Matching a minibinder to the helices of a YlbF family regulator

A helical surface that mixes hydrophobic and charged side chains poses a double problem: a binder has to cover the oily patches while leaving nearby charges with either a partner or access to water. Such a surface was the site here, on a YlbF family regulator from an unclassified member of the Gemmatimonadota. Every structure and binding outcome below came from computation, and none was measured.

Target sequence: MEADRHSPGLIRPPALRAGVPRGRGGRVIDDKAQELGRLLGQSEEYKALRRASERLREDGECQRYLGEIERLAAELERAAQQGLEPPKELVEQYDTTLQSVQSNPVYQQMVAAQANFEKLMAKVNERIFDGMKKGSASPIITLG

Starting binder, 63 residues: SVREQLAAFLASEPYQELKREASRLMKAGKKIEAIRAVRQFKRELRAAGVAPEAEYFLPPLLQ

The predicted pose of the binder on its target:
Amino acid sequence: MEADRHSPGLIRPPALRAGVPRGRGGRVIDDKAQELGRLLGQSEEYKALRRASERLREDGECQRYLGEIERLAAELERAAQQGLEPPKELVEQYDTTLQSVQSNPVYQQMVAAQANFEKLMAKVNERIFDGMKKGSASPIITLG
Amino acid sequence: SVREQLAAFLASEPYQELKREASRLMKAGKKIEAIRAVRQFKRELRAAGVAPEAEYFLPPLLQ
């Protein structure tokens, strides 16, 4: 049993994944998943997330504070890895810089948009799971 | 697209687990552990080739 370099076309499913027509009965789940993704992409939650992400990337002040947090976090991690007590000055700088980021309106908008999108996805997942429960509770199809 | 990749990342279970773990550590006063968890996750993202912009969402999520 070896990696089959001798049968390239026979190892890969023939063209079923390359845009050639797929088996329609076996692809209903795929079609429904793509339609769900399209609807999510058109949602106000997703649009708000996109706008907030772009504004966050463009806000120079917020980006400077986020870069400072990254630097301080790396120093604090390094000290912890060496078994050293975290320098109190670094912890204070981290806290102060984090407070500055958290007070930034562009950052706050991103947090809110992210929370709203995550709430939407949680509802979607809940509905999917409820559907799975109902599907598994109907054994007529599986009595074979 | 970058839009679809970012949304998929934010909805992914590994990211949501990190967010919950970091939040729990921060509430327990274990700030350094939370920082280490986020930074370890960043290293995993880089090793997996995930778009660098995803990392901008990690430090702000320690609240």

The first design put methionine in place of Arg3, in the binder's first helix. The arginine had rested against target Arg50, another positive charge. If tested, this design would be expected to come out ahead of the start. Met3 lay against target Tyr46, Leu49 and Arg50, probably exchanging repulsion for nonpolar contact, and it was carried forward.

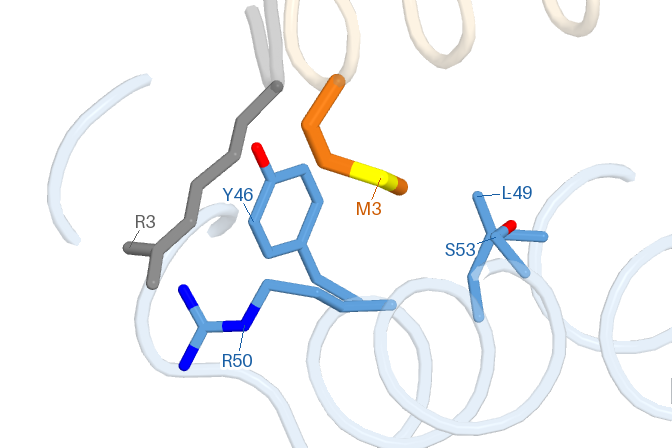
Methionine in place of binder Arg3 near target Tyr46, Leu49 and Arg50, with the old side chain gray, the new one orange and target residues blue. In every panel, a dashed line is a polar contact in that particular model; the text counts only contacts that most of the models share.

Next came glutamate in place of Lys31, which had formed a salt bridge with target Asp95, and methionine in place of Leu62, which had grazed target Gln102. The pair greatly weakened the predicted interaction relative to the best design so far and was dropped. No reliable bound arrangement emerged. Repulsion between Glu31 and the target aspartate was a plausible cause, though neither mutation was tried alone.

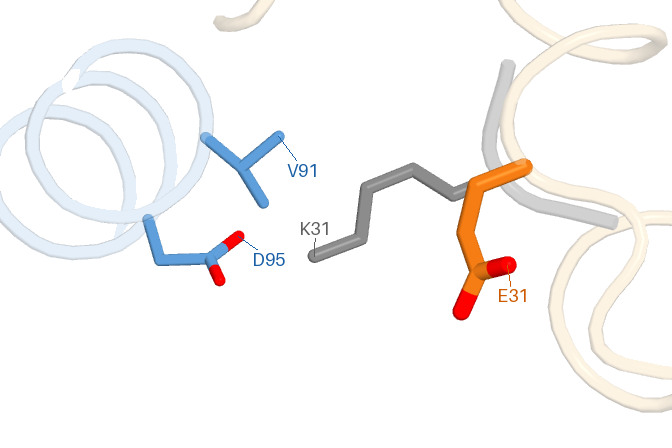
Glutamate in place of binder Lys31, laid onto the earlier design's pose beside target Val91 and Asp95.

Arginine in place of Phe57 removed a fourth-helix ring that had leaned on target Met110. Compared with the best design so far, predicted affinity was about unchanged, and phenylalanine stayed. The arginine met target Leu56 instead, its long carbon chain perhaps making up for the ring.

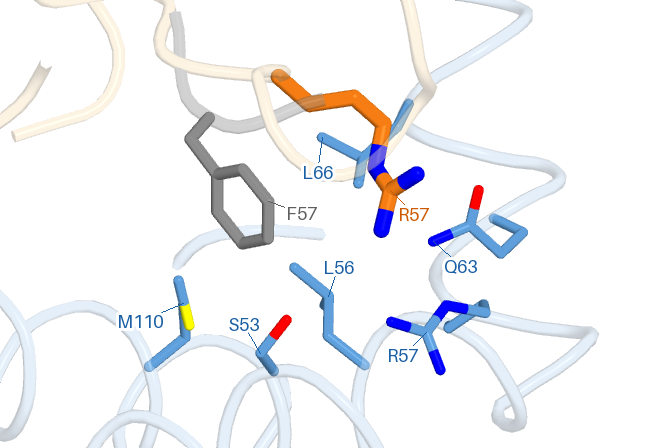
Arginine in place of binder Phe57, with target Leu56, Arg57 and Met110.

Another design had tryptophan in place of Ile32, which had nestled against target Leu76 and Pro86, and glutamine in place of Leu61, which had just reached target Tyr107. Predicted affinity went down, and neither was kept. Trp32 retained both partners and added target Val91, while Gln61 made a backbone hydrogen bond with target Tyr94. Binder Ile35 lost target Ala73, however, so the bulky ring may have shifted the third helix, although the glutamine could also have been responsible.

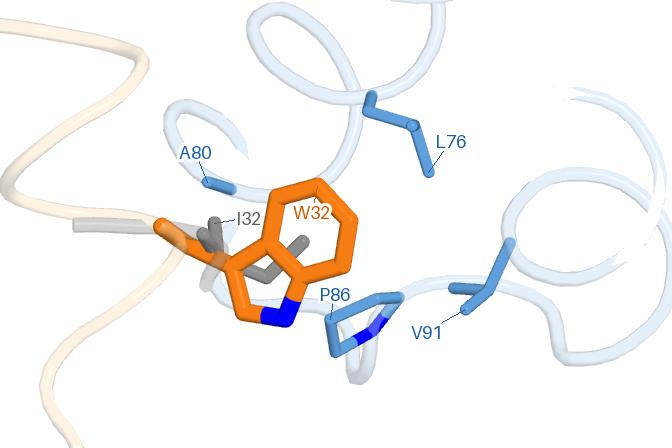
Tryptophan in place of binder Ile32, with target Leu76, Pro86 and Val91.

Lysine in place of Arg43, a salt-bridge partner of target Glu77, came with methionine in place of binder Gln63, which had rested on target Gln102. In a test, this design would be expected to finish level with the best design so far, and it was set aside. Lys43 made no lasting contact, Met63 only brushed its neighbour, and binder Arg39 lost its bridge to target Glu70. Those salt bridges may have been worth little, as is common when water competes for the charges.

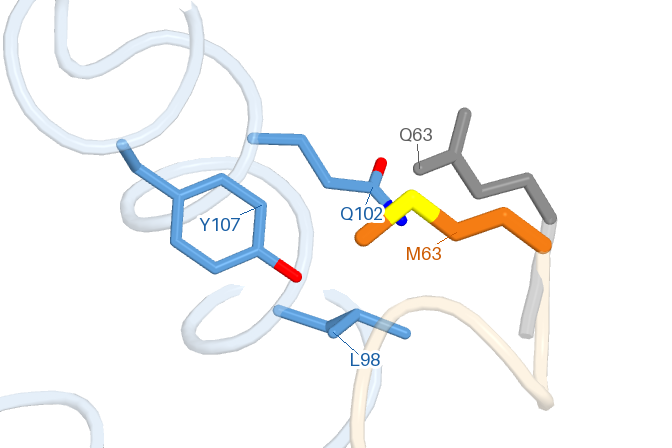
Methionine in place of binder Gln63, with target Leu98, Gln102 and Tyr107.

Isoleucine in place of Leu6 reshaped a first-helix side chain that had skimmed target Ser53. This mutation strengthened the modelled interaction and joined Met3 in the best design so far. Ile6 only lightly touched target Leu49 and Ser53, while binder Ala11 lost target Met121 and binder Arg39 lost target Glu70. The contacts did not explain the gain.

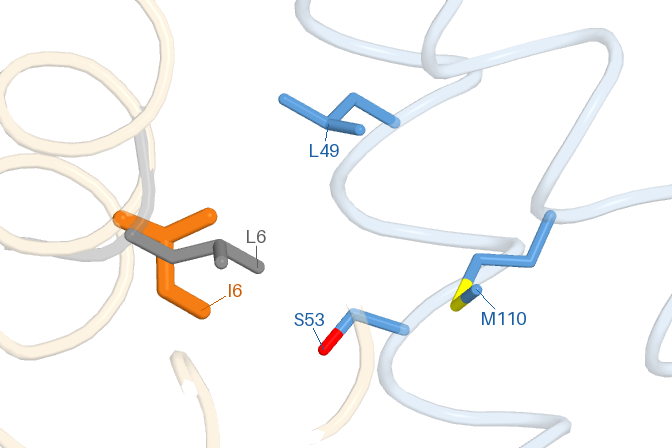
Isoleucine in place of binder Leu6, with target Leu49, Ser53 and Met110.

Asparagine was then put in place of Leu10, which had sat against target Leu49 and Gln114, with arginine in place of Lys31, the partner of target Asp95. Against the best design so far, this binder showed a loss of predicted affinity and was discarded. Arg31 preserved the salt bridge. Asn10 hydrogen-bonded to target Gln114 and touched Phe117 but left Leu49. The cost of stripping water from an amide in an oily patch seemed the likelier cause, though it was not isolated.

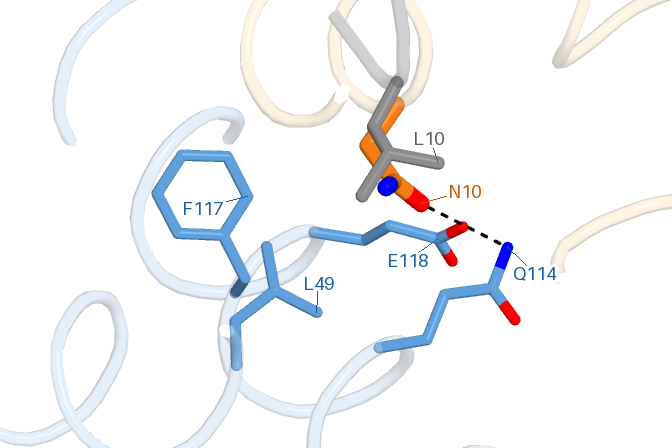
Asparagine in place of binder Leu10, with target Leu49, Gln114 and Phe117.

Phenylalanine in place of Pro60 enlarged a fourth-helix residue that had contacted target Leu98. Computed affinity stayed about flat, so proline remained. Phe60 lay against target Tyr107 and Val111 and made a backbone hydrogen bond with the tyrosine, apparently trading one contact patch for another of similar value.

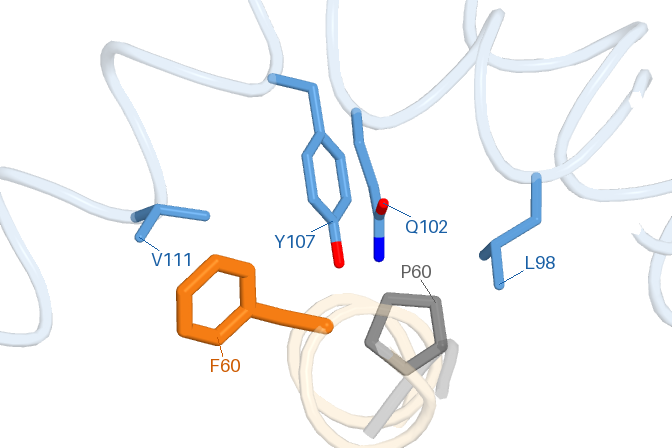
Phenylalanine in place of binder Pro60, with target Leu98, Tyr107 and Val111.

The following design had tryptophan in place of Arg36, which had run along target Glu77 and Ala80, and serine in place of Phe57, which by then touched target Leu49, Met110 and Gln114. If tested, it would be expected to fall far behind the best design so far, and it was dropped. Its bound position could not be modelled with confidence. Crowding by tryptophan, a gap left by serine, or both could have been at work.

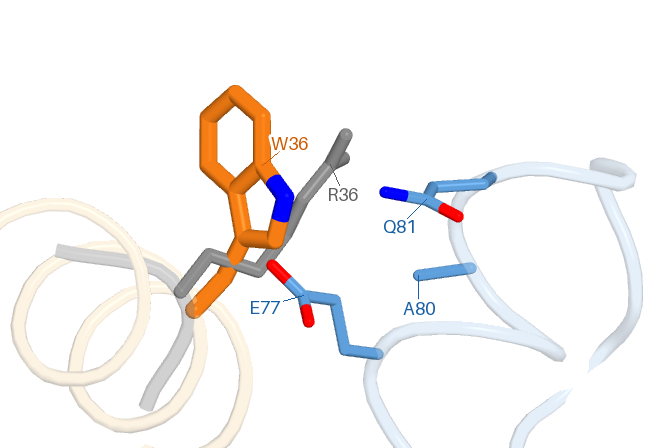
Tryptophan in place of binder Arg36, laid onto the earlier design's pose beside target Glu77, Ala80 and Gln81.

Glycine in place of Ala11, which had scarcely reached target Met121, was paired with tyrosine in place of Lys19, which had bridged to target Glu118. Together they weakened the predicted interaction and were not kept. Neither new residue held a steady target contact. The lost charge pair may have mattered, but so may glycine's tendency to loosen a helix.

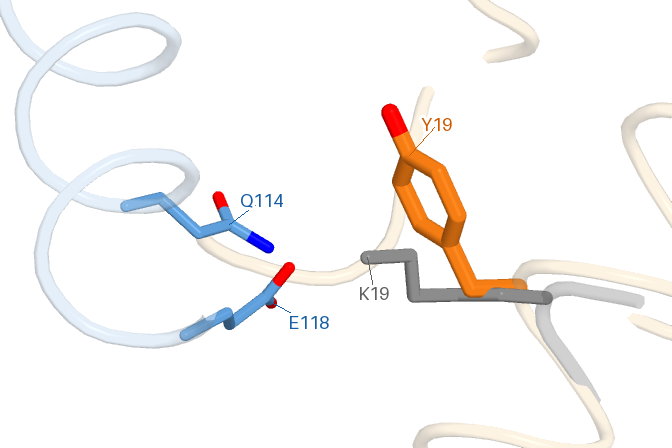
Tyrosine in place of binder Lys19, with target Gln114 and Glu118.

Arginine in place of Tyr15 replaced a second-helix residue that had hydrogen-bonded to target Gln114. Relative to the best design so far, the binder lost predicted affinity, and tyrosine stayed. Arg15 formed a salt bridge with target Glu118, while binder Gln16 lost its hydrogen bond there. Since binder Lys19 already paired with that glutamate, another charge probably could not repay the loss of the tyrosine.

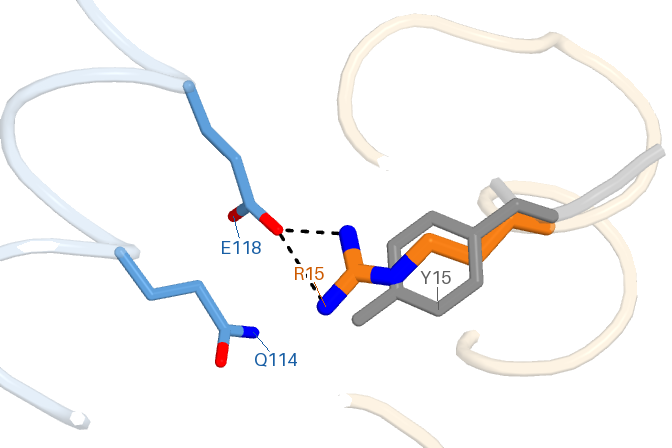
Arginine in place of binder Tyr15, with target Gln114 and Glu118.

Glycine in place of Ile32 removed the side chain that had met target Leu76 and Pro86. Modelled affinity fell, and isoleucine was retained. Gly32 had no persistent contact, suggesting that this patch needed nonpolar cover, though a more flexible helix could have contributed.

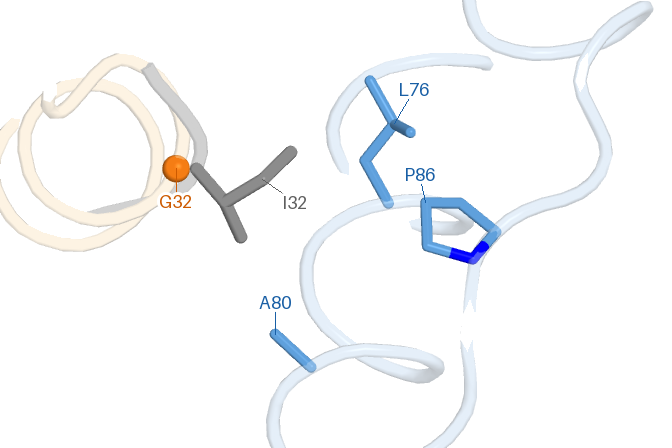
Glycine in place of binder Ile32, with target Leu76, Ala80 and Pro86.

Methionine in place of Arg36 took away a charge lying beside target Glu77 and Ala80. On testing, this design would be expected to roughly tie with the best design so far, and it was not adopted. Met36 touched the same residues, which suggested that the charge was dispensable.

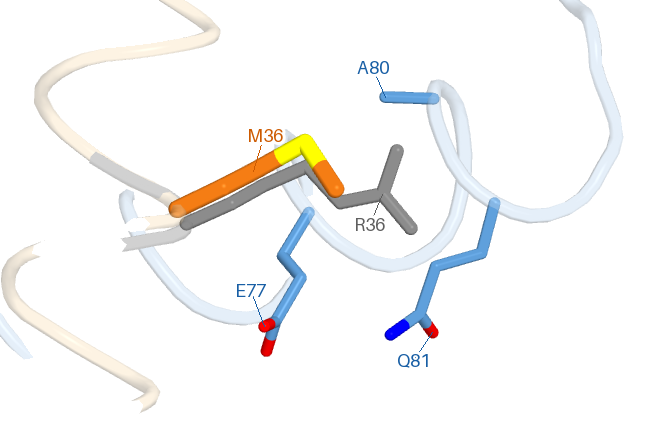
Methionine in place of binder Arg36, with target Glu77, Ala80 and Gln81.

Glutamine in place of Lys31, the salt-bridge partner of target Asp95, came with leucine in place of Pro59, which had made no steady target contact. The pair greatly strengthened the predicted interaction, and both were carried forward. Gln31 hydrogen-bonded to the same aspartate, and Leu59 settled against target Ile69, Leu98 and Tyr107. Covering that hydrophobic patch, and perhaps relieving the fourth helix of a proline, offered a likely explanation, but the two mutations' shares could not be separated.

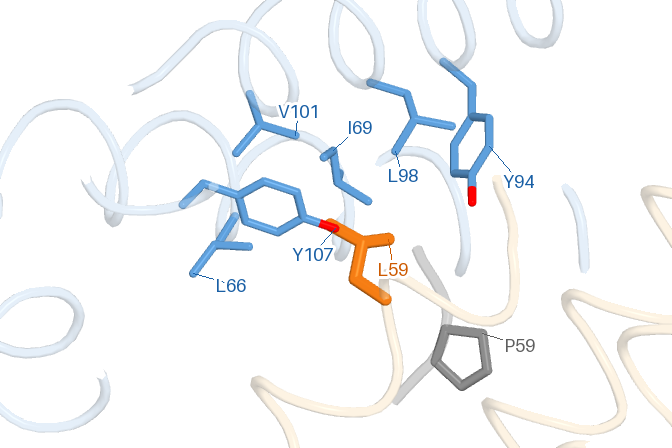
Leucine in place of binder Pro59, with target Ile69, Leu98 and Tyr107.

Valine in place of Ile6 shortened a side chain at the fringe of target Leu49 and Ser53. Compared with the best design so far, it showed essentially no change in predicted affinity, and isoleucine stayed. Val6 had no stable contact, so direct contact here probably mattered little. Unlike leucine, both residues branch next to the backbone, and that shape may have counted for more.

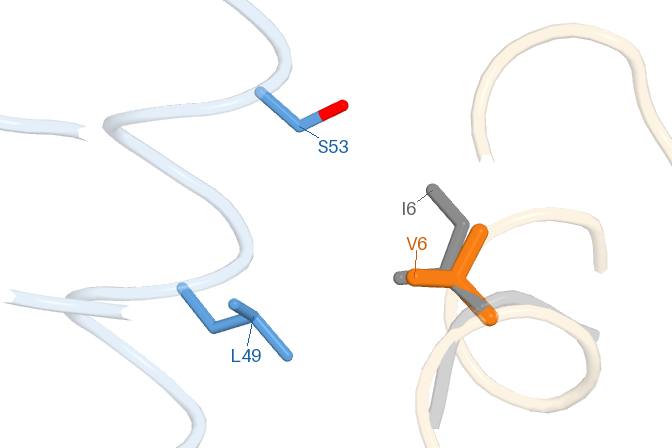
Valine in place of binder Ile6, with target Leu49 and Ser53.

Asparagine in place of Lys19, which had paired with target Glu118, was combined with histidine in place of Arg36, which had lain along target Glu77, Ala80 and Gln81. Predicted affinity held about steady, and neither was adopted. Asn19 only grazed target Glu118, while His36 hydrogen-bonded to target Glu77. Either the lysine's bridge was expendable or the histidine compensated.

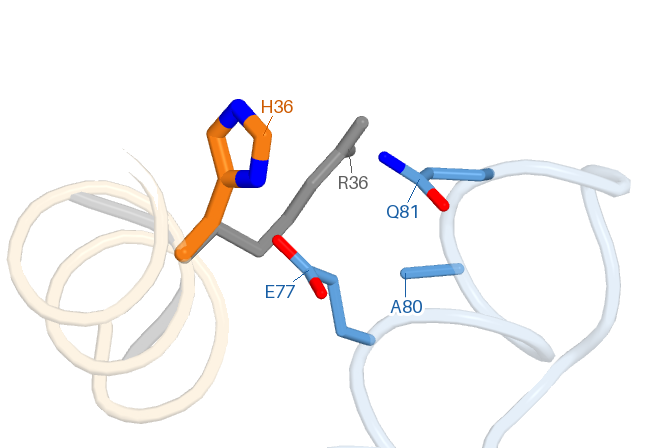
Histidine in place of binder Arg36, with target Glu77, Ala80 and Gln81.

Asparagine in place of Arg36 set a short amide against the same stretch of target helix. If tested, it would be expected to come out level with the best design so far, so arginine remained. Asn36 touched only target Glu77, implying that reaching Ala80 and Gln81 added little.

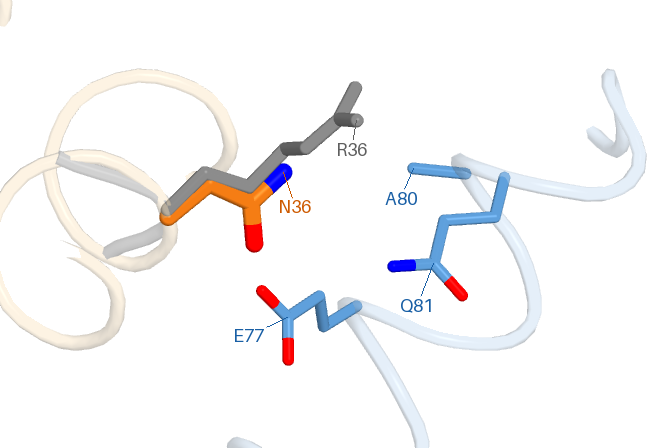
Asparagine in place of binder Arg36, with target Glu77, Ala80 and Gln81.

Valine in place of Leu59 trimmed the side chain covering target Ile69, Leu98 and Tyr107. It left the modelled interaction much as it was, and leucine stayed. Val59 met target Leu66 and Tyr107, so the patch seemed to accept more than one aliphatic shape.

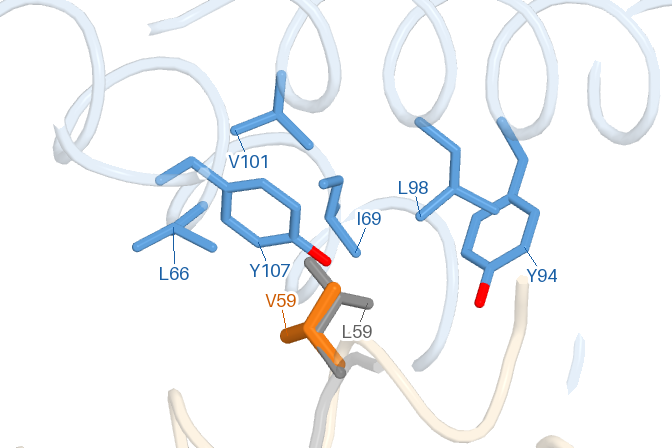
Valine in place of binder Leu59, with target Leu66, Ile69, Leu98 and Tyr107.

The best design overall carried Met3, Ile6, Gln31 and Leu59. It ranked far above the start in predicted binding, with a confidently modelled interface.

Final sequence: SVMEQIAAFLASEPYQELKREASRLMKAGKQIEAIRAVRQFKRELRAAGVAPEAEYFLLPLLQ

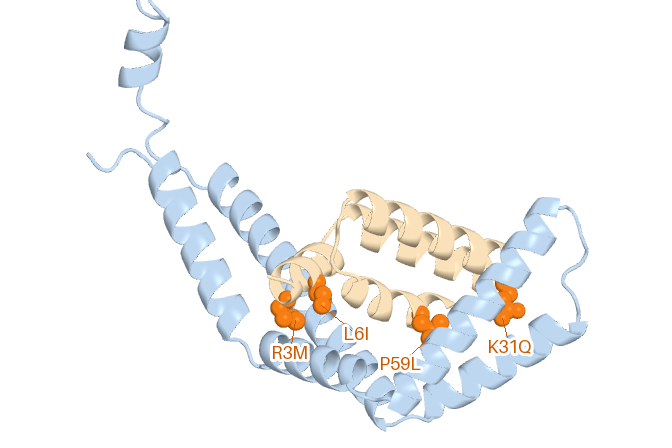
The whole final complex, with the target pale blue, the binder pale orange and the side chains that differ from the start as orange spheres.

Taken together, the predictions favored nonpolar side chains over the target's hydrophobic patches: binder Met3 and Leu10 around target Leu49, binder Ile32 on target Leu76 and Pro86, and leucine or valine at binder position 59 beside target Tyr107. They also favored isoleucine or valine at position 6 and tyrosine at 15, facing target Gln114. Neutral glutamine at 31 suited target Asp95, at least with an aliphatic residue at 59. Binder Arg39, Lys42, Arg43 and Arg46 complemented target Glu70 and Glu77, though not every bridge seemed necessary. Position 36 tolerated several side chains, and position 57 accepted phenylalanine or arginine.

The predictions disfavored arginine at binder positions 3 and 15 and glycine at 32. With less certainty, because these mutations came in pairs, they also argued against an acid at 31, a small polar residue at 10 or 57, tryptophan at 32 or 36, and glycine at 11 alongside tyrosine at 19.